# Fitting an antibody to the strands and tail of a BolA protein

How does an antibody hold a surface where greasy and charged side chains lie side by side? It has to cover the hydrocarbon while giving polar groups something in exchange for the water they lose. Our target, a BolA family transcriptional regulator from Gammaproteobacteria, poses this problem across its strands and a loop-like tail.

Here is the target: MLDKNIKKILEDNINEAVVEVTGDGSKYTVKIISDVFTGKSKLARHKIIYSYLNKYIQSGEIHALTIISMTKNEISDYS

And here is the starting antibody Fv: VH: QVQLKQSGPGLVQPSQSLSITCTVSGFSLTDYPVHWVRQSPGKGLEWLGVISRSGRSLYNTPFTSRLSINKDNSKSQVFFKMNSLQSNDTAIYYCARAGFLGTLNLQYWGQGTLVTVSA VL: DILLTQSPVILSVSPGERVSFSCRASQSISSSLHWYQQRTNGSPRLLIKYASTLVDGIPSRFSGSGSGTDFTLSINSVESEDIADYYCQQEEQHPLTFGAGTKLELK

Co-folded model of the target and the binder:
Amino acid sequence: MLDKNIKKILEDNINEAVVEVTGDGSKYTVKIISDVFTGKSKLARHKIIYSYLNKYIQSGEIHALTIISMTKNEISDYS
Amino acid sequence: QVQLKQSGPGLVQPSQSLSITCTVSGFSLTDYPVHWVRQSPGKGLEWLGVISRSGRSLYNTPFTSRLSINKDNSKSQVFFKMNSLQSNDTAIYYCARAGFLGTLNLQYWGQGTLVTVSA
Amino acid sequence: DILLTQSPVILSVSPGERVSFSCRASQSISSSLHWYQQRTNGSPRLLIKYASTLVDGIPSRFSGSGSGTDFTLSINSVESEDIADYYCQQEEQHPLTFGAGTKLELK
């Protein structure tokens, strides 16, 4: 499935990334946690993630993409 | 493969303490919090508390005075202790972990520990 | 605390029928609602996360829908292995809370 491919691409290319992909086969939400995002704006983080998924976006396999990107410090210690 | 294994069943006299050890494998306790949930005839599934990645604990309000959750990261063990048990504390006690960091949907569960508080 | 009210208490259906489980929250929880199956003598098993996302390894006959306060779990063709109790759980705020459950039985 495309969701598993998205997860693998992001985890392989973004250092220490933990990735969860949810979606309906055309619209996807990507939640990604990595400390490489430290000090980066949401726009900068989006550009990094889009760069690895570009071929799926250009092919139309991903019709819509929602990105939730965080560092470990940005998530609750309790979650 | 993520696993949580709990110490065996207990018979507890009223006013005594309950201790359960949850031994985890397939992940580090520094990466994921561990939750405790019990299931009783009177109140069903009830979230009791959580020990965080850094070792802090958060308890459900009715239990704050008598519940203590601790861990040993190097042994991959979480220790659940509850004091002053009464008959309505009879339940199956579970340790559980979320499926993904930063979430609270509990994907991995221990086998449960049946705790019976004698009348 | 956020109260989750499940209905009905018991569902009795024939094999192959479609069945739906209801969970209503006492306040909006957006899509922060998860569904569990629990078979006799088993631990809870996560089926659906965030109202509609099927967990890996769960059969596609299971689906979920809803947001806000009104949520539905559906099985489009019930099988005998689906005999279990079903629970909803919210992740919107601490403490985490569960519904009282719906028992599925076959006629």

All the structures and binding effects we discuss are computed, and none has been tested experimentally. H: and L: mark the antibody's heavy and light chains, each numbered sequentially, while target residues have no prefix.

At the outset, CDR-H3 lies across the strands and reaches the tail, Ile75 to Ser79. CDR-H1 and CDR-H2 meet that tail, and the light chain sits by Glu20 and Thr22. Each variant is made from, and compared with, the best design so far, which we call the working design.

## H:G102Q/L:T53S

We begin with two substitutions. H:Gly102, in CDR-H3, hydrogen-bonds through its backbone to Lys31 and Ser79, while L:Thr53, in CDR-L2, rests against Thr22. With glutamine and serine in their places, computed binding goes up, and we keep both.

The glutamine reaches Met70 and Ile75 and adds hydrogen bonds to Ser79 and the Ser76 backbone, while the serine still touches Thr22. The glutamine's extra reach is a plausible explanation, but we cannot separate the two contributions.

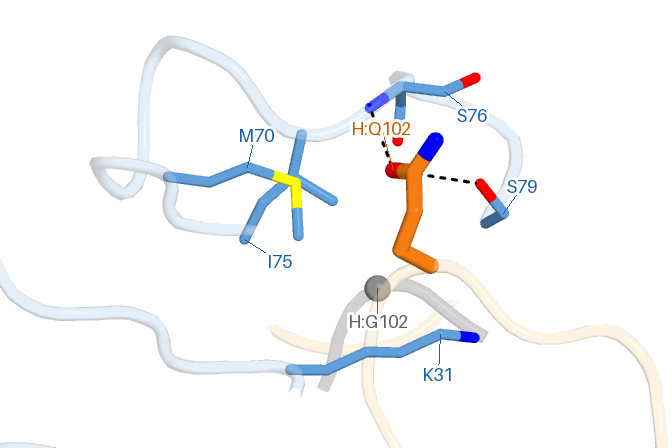
H:G102Q near Lys31, Met70, Ile75, Ser76 and Ser79, with the old residue gray, the new one orange and the target's residues blue. In every panel, a dashed line is a polar contact in that particular model; the text follows the consensus of the predictions, so the two can differ.

## L:Y50D

Now we put aspartate in place of L:Tyr50, a CDR-L2 residue that lies against Thr22 and hydrogen-bonds to Lys31. This variant is far less likely to bind, by the model, and we drop it.

No reliable arrangement of the complex emerges. You might expect an acid to suit Lys31, but aspartate probably lacks the ring's reach and packing surface.

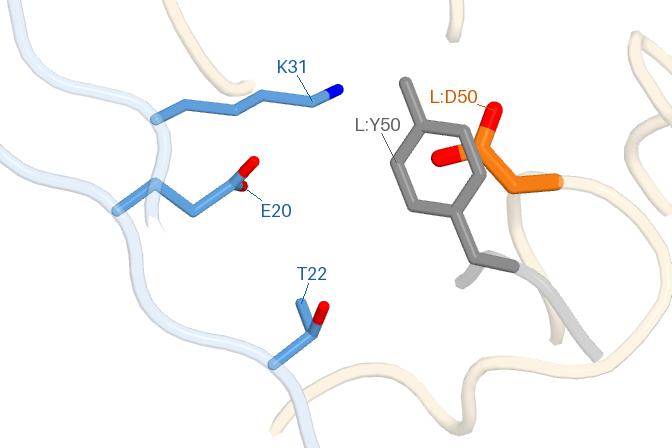
L:Y50D with Glu20, Thr22 and Lys31.

## H:P33R/H:L58I

H:Pro33 in CDR-H1 touches Tyr78 and Ser79, and H:Leu58 in CDR-H2 also meets Tyr78. When they become arginine and isoleucine, computed binding falls sharply, so the originals stay.

The model cannot place this antibody with confidence. A long, charged arginine may crowd Tyr78, though isoleucine's different branching could also matter.

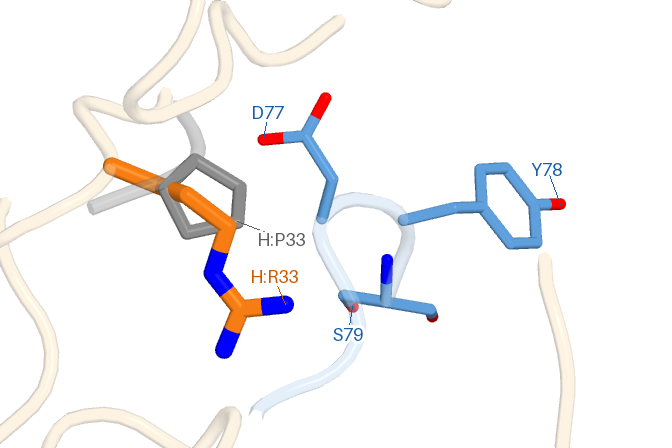
H:P33R beside Asp77, Tyr78 and Ser79.

## H:R53G/L:S53D

In CDR-H2, H:Arg53 hydrogen-bonds to the backbone of Ile75, Ser76 and Asp77 and lies along Ile75 and Asp77. It becomes glycine, while L:Ser53, against Thr22, becomes aspartate. The pair is expected to reduce affinity greatly and is set aside.

We have no trustworthy structure to inspect. Removing arginine's hold on the tail could be responsible, as could adding a charge beside Thr22.

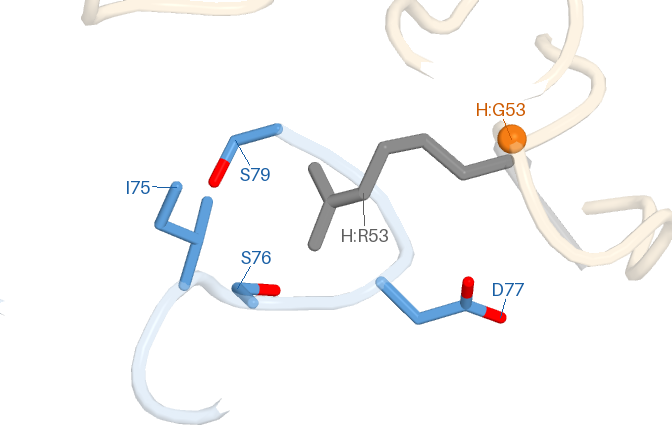
H:R53G, laid onto the earlier design's pose, with Ile75, Ser76, Asp77 and Ser79.

## H:F100V/L:S53A

H:Phe100 in CDR-H3 spreads over Val18, Val19, Glu20, Lys31 and Ile33. Here it becomes valine, and L:Ser53, on Thr22, becomes alanine. The modelled interaction gets much weaker, and we keep neither.

Again the binding geometry is uncertain. Valine probably covers too little of the strands, but this pair alone cannot assign the blame.

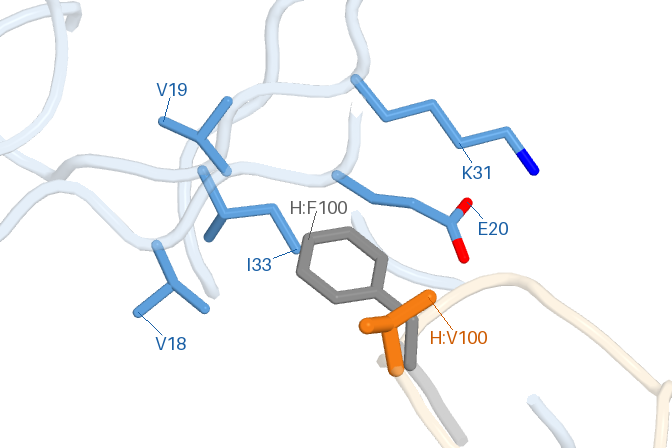
H:F100V, superimposed on the earlier design's pose, with Val18, Val19, Glu20, Lys31 and Ile33.

## H:S52G

H:Ser52 in CDR-H2 hydrogen-bonds to Asp77 and sits against Asp77 and Tyr78. What happens if we remove its side chain? The modelled interaction gets stronger, and glycine joins the working design.

Glycine itself only grazes the tail, but look at its neighbours. The backbone of H:Arg53 gains a hydrogen bond to Asp77, and that of H:Ser57 gains one to Tyr78. Extra room or flexibility seems to let the loop settle more favorably.

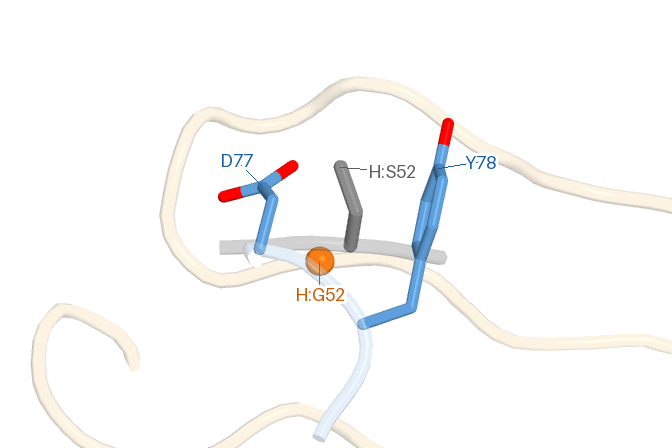
H:S52G next to Asp77 and Tyr78.

## H:L104N/L:Y50E

Next, asparagine replaces H:Leu104, which touches Ser79 from CDR-H3, and glutamate replaces L:Tyr50, the partner of Thr22 and Lys31. Computed binding goes down steeply, leaving the working design unchanged.

Both new residues make only faint contact. H:Gln102 also loses hydrogen bonds to Lys31 and Ser79, and H:Arg56 leaves Tyr78. Trading packing surfaces for polar groups may loosen the wider interface, with either substitution contributing.

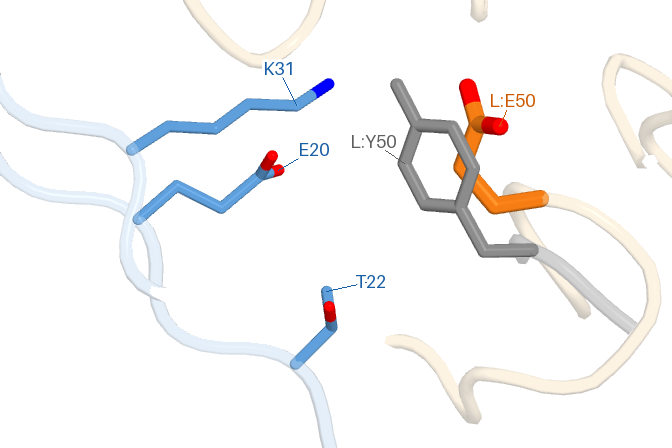
L:Y50E with Glu20, Thr22 and Lys31.

## H:G52H/L:S52I

H:Gly52 just brushes Asp77 and Tyr78, as L:Ser52 in CDR-L2 does Gly23 and Asp24. We enlarge them to histidine and isoleucine. By the model, the result is much less likely to bind, and we discard it.

Both larger residues do pack against those neighbours, and histidine hydrogen-bonds to the Tyr78 backbone. But the tail changes partners, leaving H:Pro33 and H:Val50 and making new contacts with H:Trp47, H:Leu58 and H:Leu104. Added bulk may have pushed it out of a better seat.

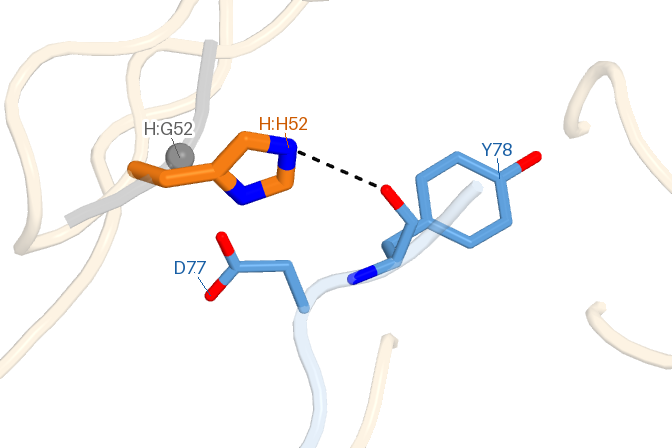
H:G52H alongside Asp77 and Tyr78.

## L:K49R

The framework residue L:Lys49 forms a salt bridge with Glu20 and touches Thr22. Changing it to arginine is expected to reduce affinity, so lysine stays.

The salt bridge survives, but the Thr22 contact goes. Arginine's broad, flat tip perhaps fits less well, even though the charge is the same.

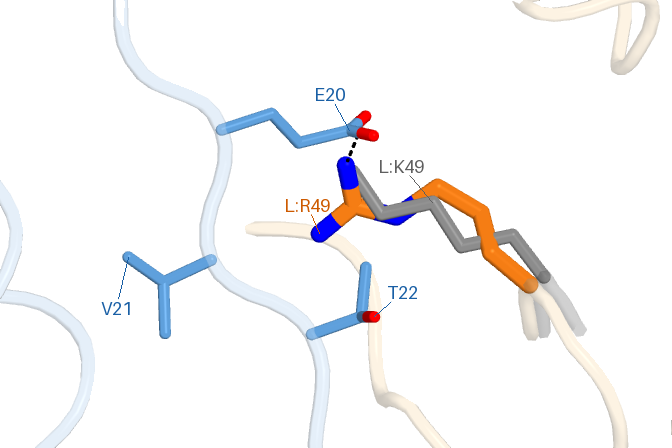
L:K49R with Glu20, Val21 and Thr22.

## H:L101I

H:Leu101 in CDR-H3 nestles against Ile33 and Ile75. With its isomer, isoleucine, the modelled interaction weakens, and we retain leucine.

Isoleucine touches the same residues, so the contacts do not explain the difference.

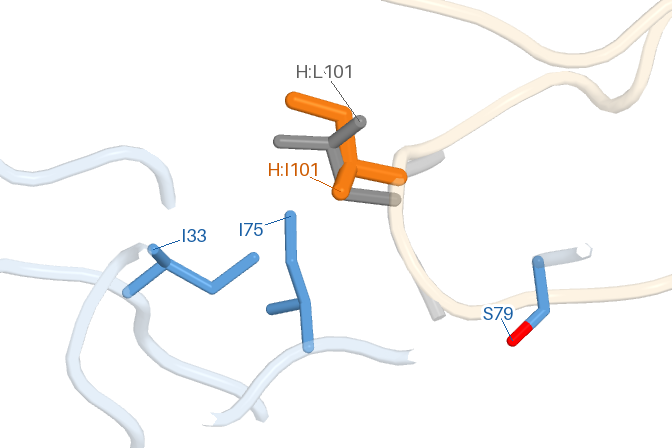
H:L101I near Ile33, Ile75 and Ser79.

## H:F100I

We return to H:Phe100, lying over Val18, Val19, Glu20, Lys31 and Ile33, and substitute isoleucine alone. Computed binding drops a long way, and the ring stays.

Of those partners, isoleucine keeps only Val18 and Glu20. H:Thr103 also comes off Lys31, and L:Ser53 off Thr22. Being hydrophobic is apparently not enough here without the ring's breadth.

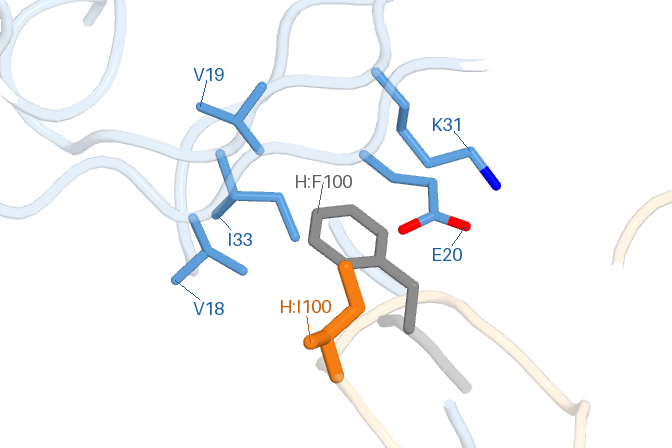
H:F100I over Val18, Val19, Glu20, Lys31 and Ile33.

## H:F100A

Now we trim that same strand-covering phenylalanine to alanine. The expected result is a large reduction in affinity, so this variant goes no further.

Alanine scarcely reaches Glu20 and Lys31. L:Tyr50 loses its hold on Thr22 and Lys31, and H:Thr103 loses Lys31 too. This suggests that the phenylalanine also helps position the contacts around it.

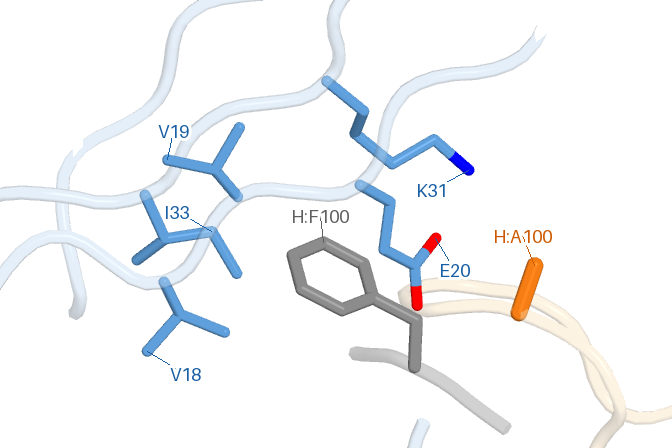
H:F100A with Val18, Val19, Glu20, Lys31 and Ile33.

## H:S54N

Back in CDR-H2, H:Ser54 hydrogen-bonds to Asp77 through both backbone and side chain. Asparagine here makes the antibody less likely to bind, by the model, and we keep serine.

Asparagine still bonds to Asp77 and packs against it, but its backbone bond is missing. So are the backbone bonds gained with H:S52G, and the contact between H:Arg56 and Tyr78. The larger side chain probably disturbs the loop's close fit.

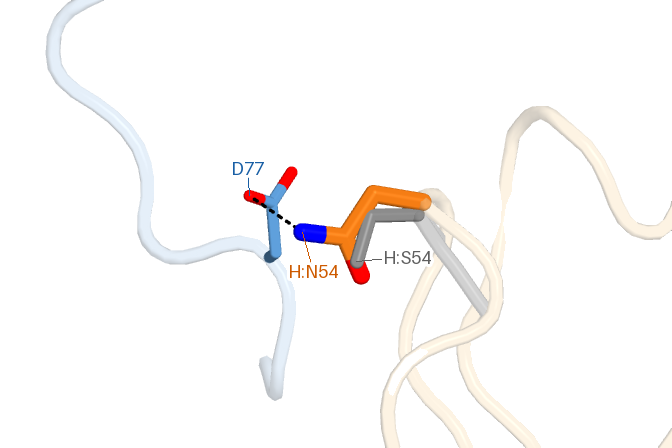
H:S54N beside Asp77.

## L:Y50N

Consider a neutral asparagine in place of L:Tyr50, against Thr22 and Lys31. The modelled interaction becomes far weaker, and tyrosine remains.

Asparagine finds no lasting contact. H:Gln102 loses backbone bonds to Lys31 and Ser79, and H:Arg56 parts from Tyr78. Because a neutral replacement also fares poorly, losing the tyrosine is a likelier common cause at this position than adding negative charge.

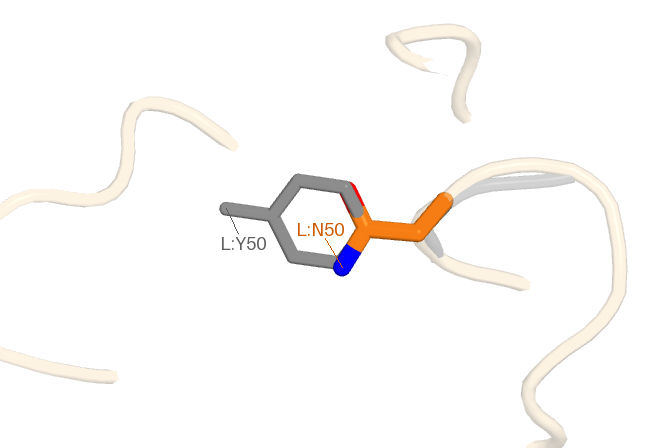
L:Y50N, with the old binder laid onto the new pose.

## H:T103S

H:Thr103 in CDR-H3 leans on Lys31, and serine would keep its hydroxyl while removing a methyl group. This substitution is expected to enhance affinity, and we carry it forward.

The packing contact gives way to a hydrogen bond with Lys31. Without the methyl, the hydroxyl may turn more easily toward the lysine's amino group.

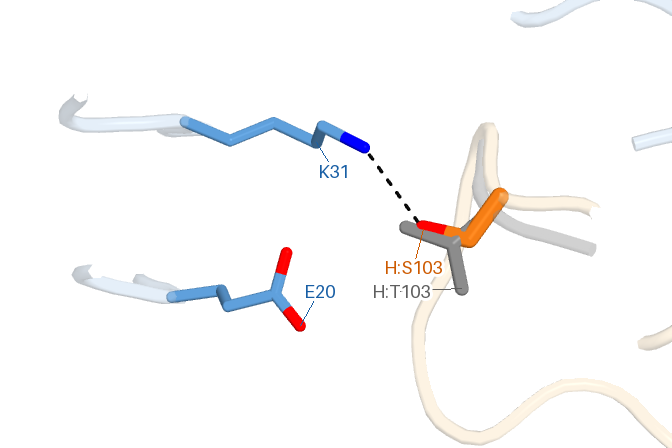
H:T103S with Glu20 and Lys31.

## H:S52G/H:G102Q/H:T103S/L:T53S

These substitutions together give our best design. It is predicted to bind far better than the starting antibody, and its interface is modelled with confidence.

Here is its sequence: VH: QVQLKQSGPGLVQPSQSLSITCTVSGFSLTDYPVHWVRQSPGKGLEWLGVIGRSGRSLYNTPFTSRLSINKDNSKSQVFFKMNSLQSNDTAIYYCARAGFLQSLNLQYWGQGTLVTVSA VL: DILLTQSPVILSVSPGERVSFSCRASQSISSSLHWYQQRTNGSPRLLIKYASSLVDGIPSRFSGSGSGTDFTLSINSVESEDIADYYCQQEEQHPLTFGAGTKLELK

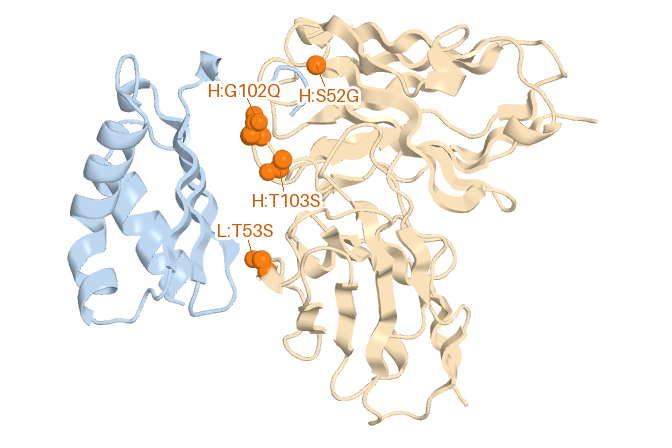
The whole final complex, with the target pale blue, the antibody pale orange and side chains that differ from the start as orange spheres.

So what does this target want? On the strands, the predictions favor broad aromatic rings at H:Phe100 and L:Tyr50, with H:Leu101 against Ile33 and Ile75. They also favor well-fitted partners for the charges there: L:Lys49 for Glu20, and the small hydroxyl side chain of H:Ser103 for Lys31.

Along the tail, they favor a compact CDR-H2, where H:Gly52 and H:Ser54 appear to let the backbone bond to Asp77 and Tyr78. The long polar side chains of H:Arg53 and H:Gln102 reach the tail's backbone, while H:Pro33, H:Val50, H:Leu58 and H:Leu104 give Tyr78 and Ser79 a nonpolar seat. Support for these long polar and nonpolar residues comes only from modelled contacts and paired substitutions.

The predictions argue against replacing either ring with something smaller, crowding the tail, or assuming that similar side chains are interchangeable. When you weigh a substitution here, look at what its neighbours gain and lose as well.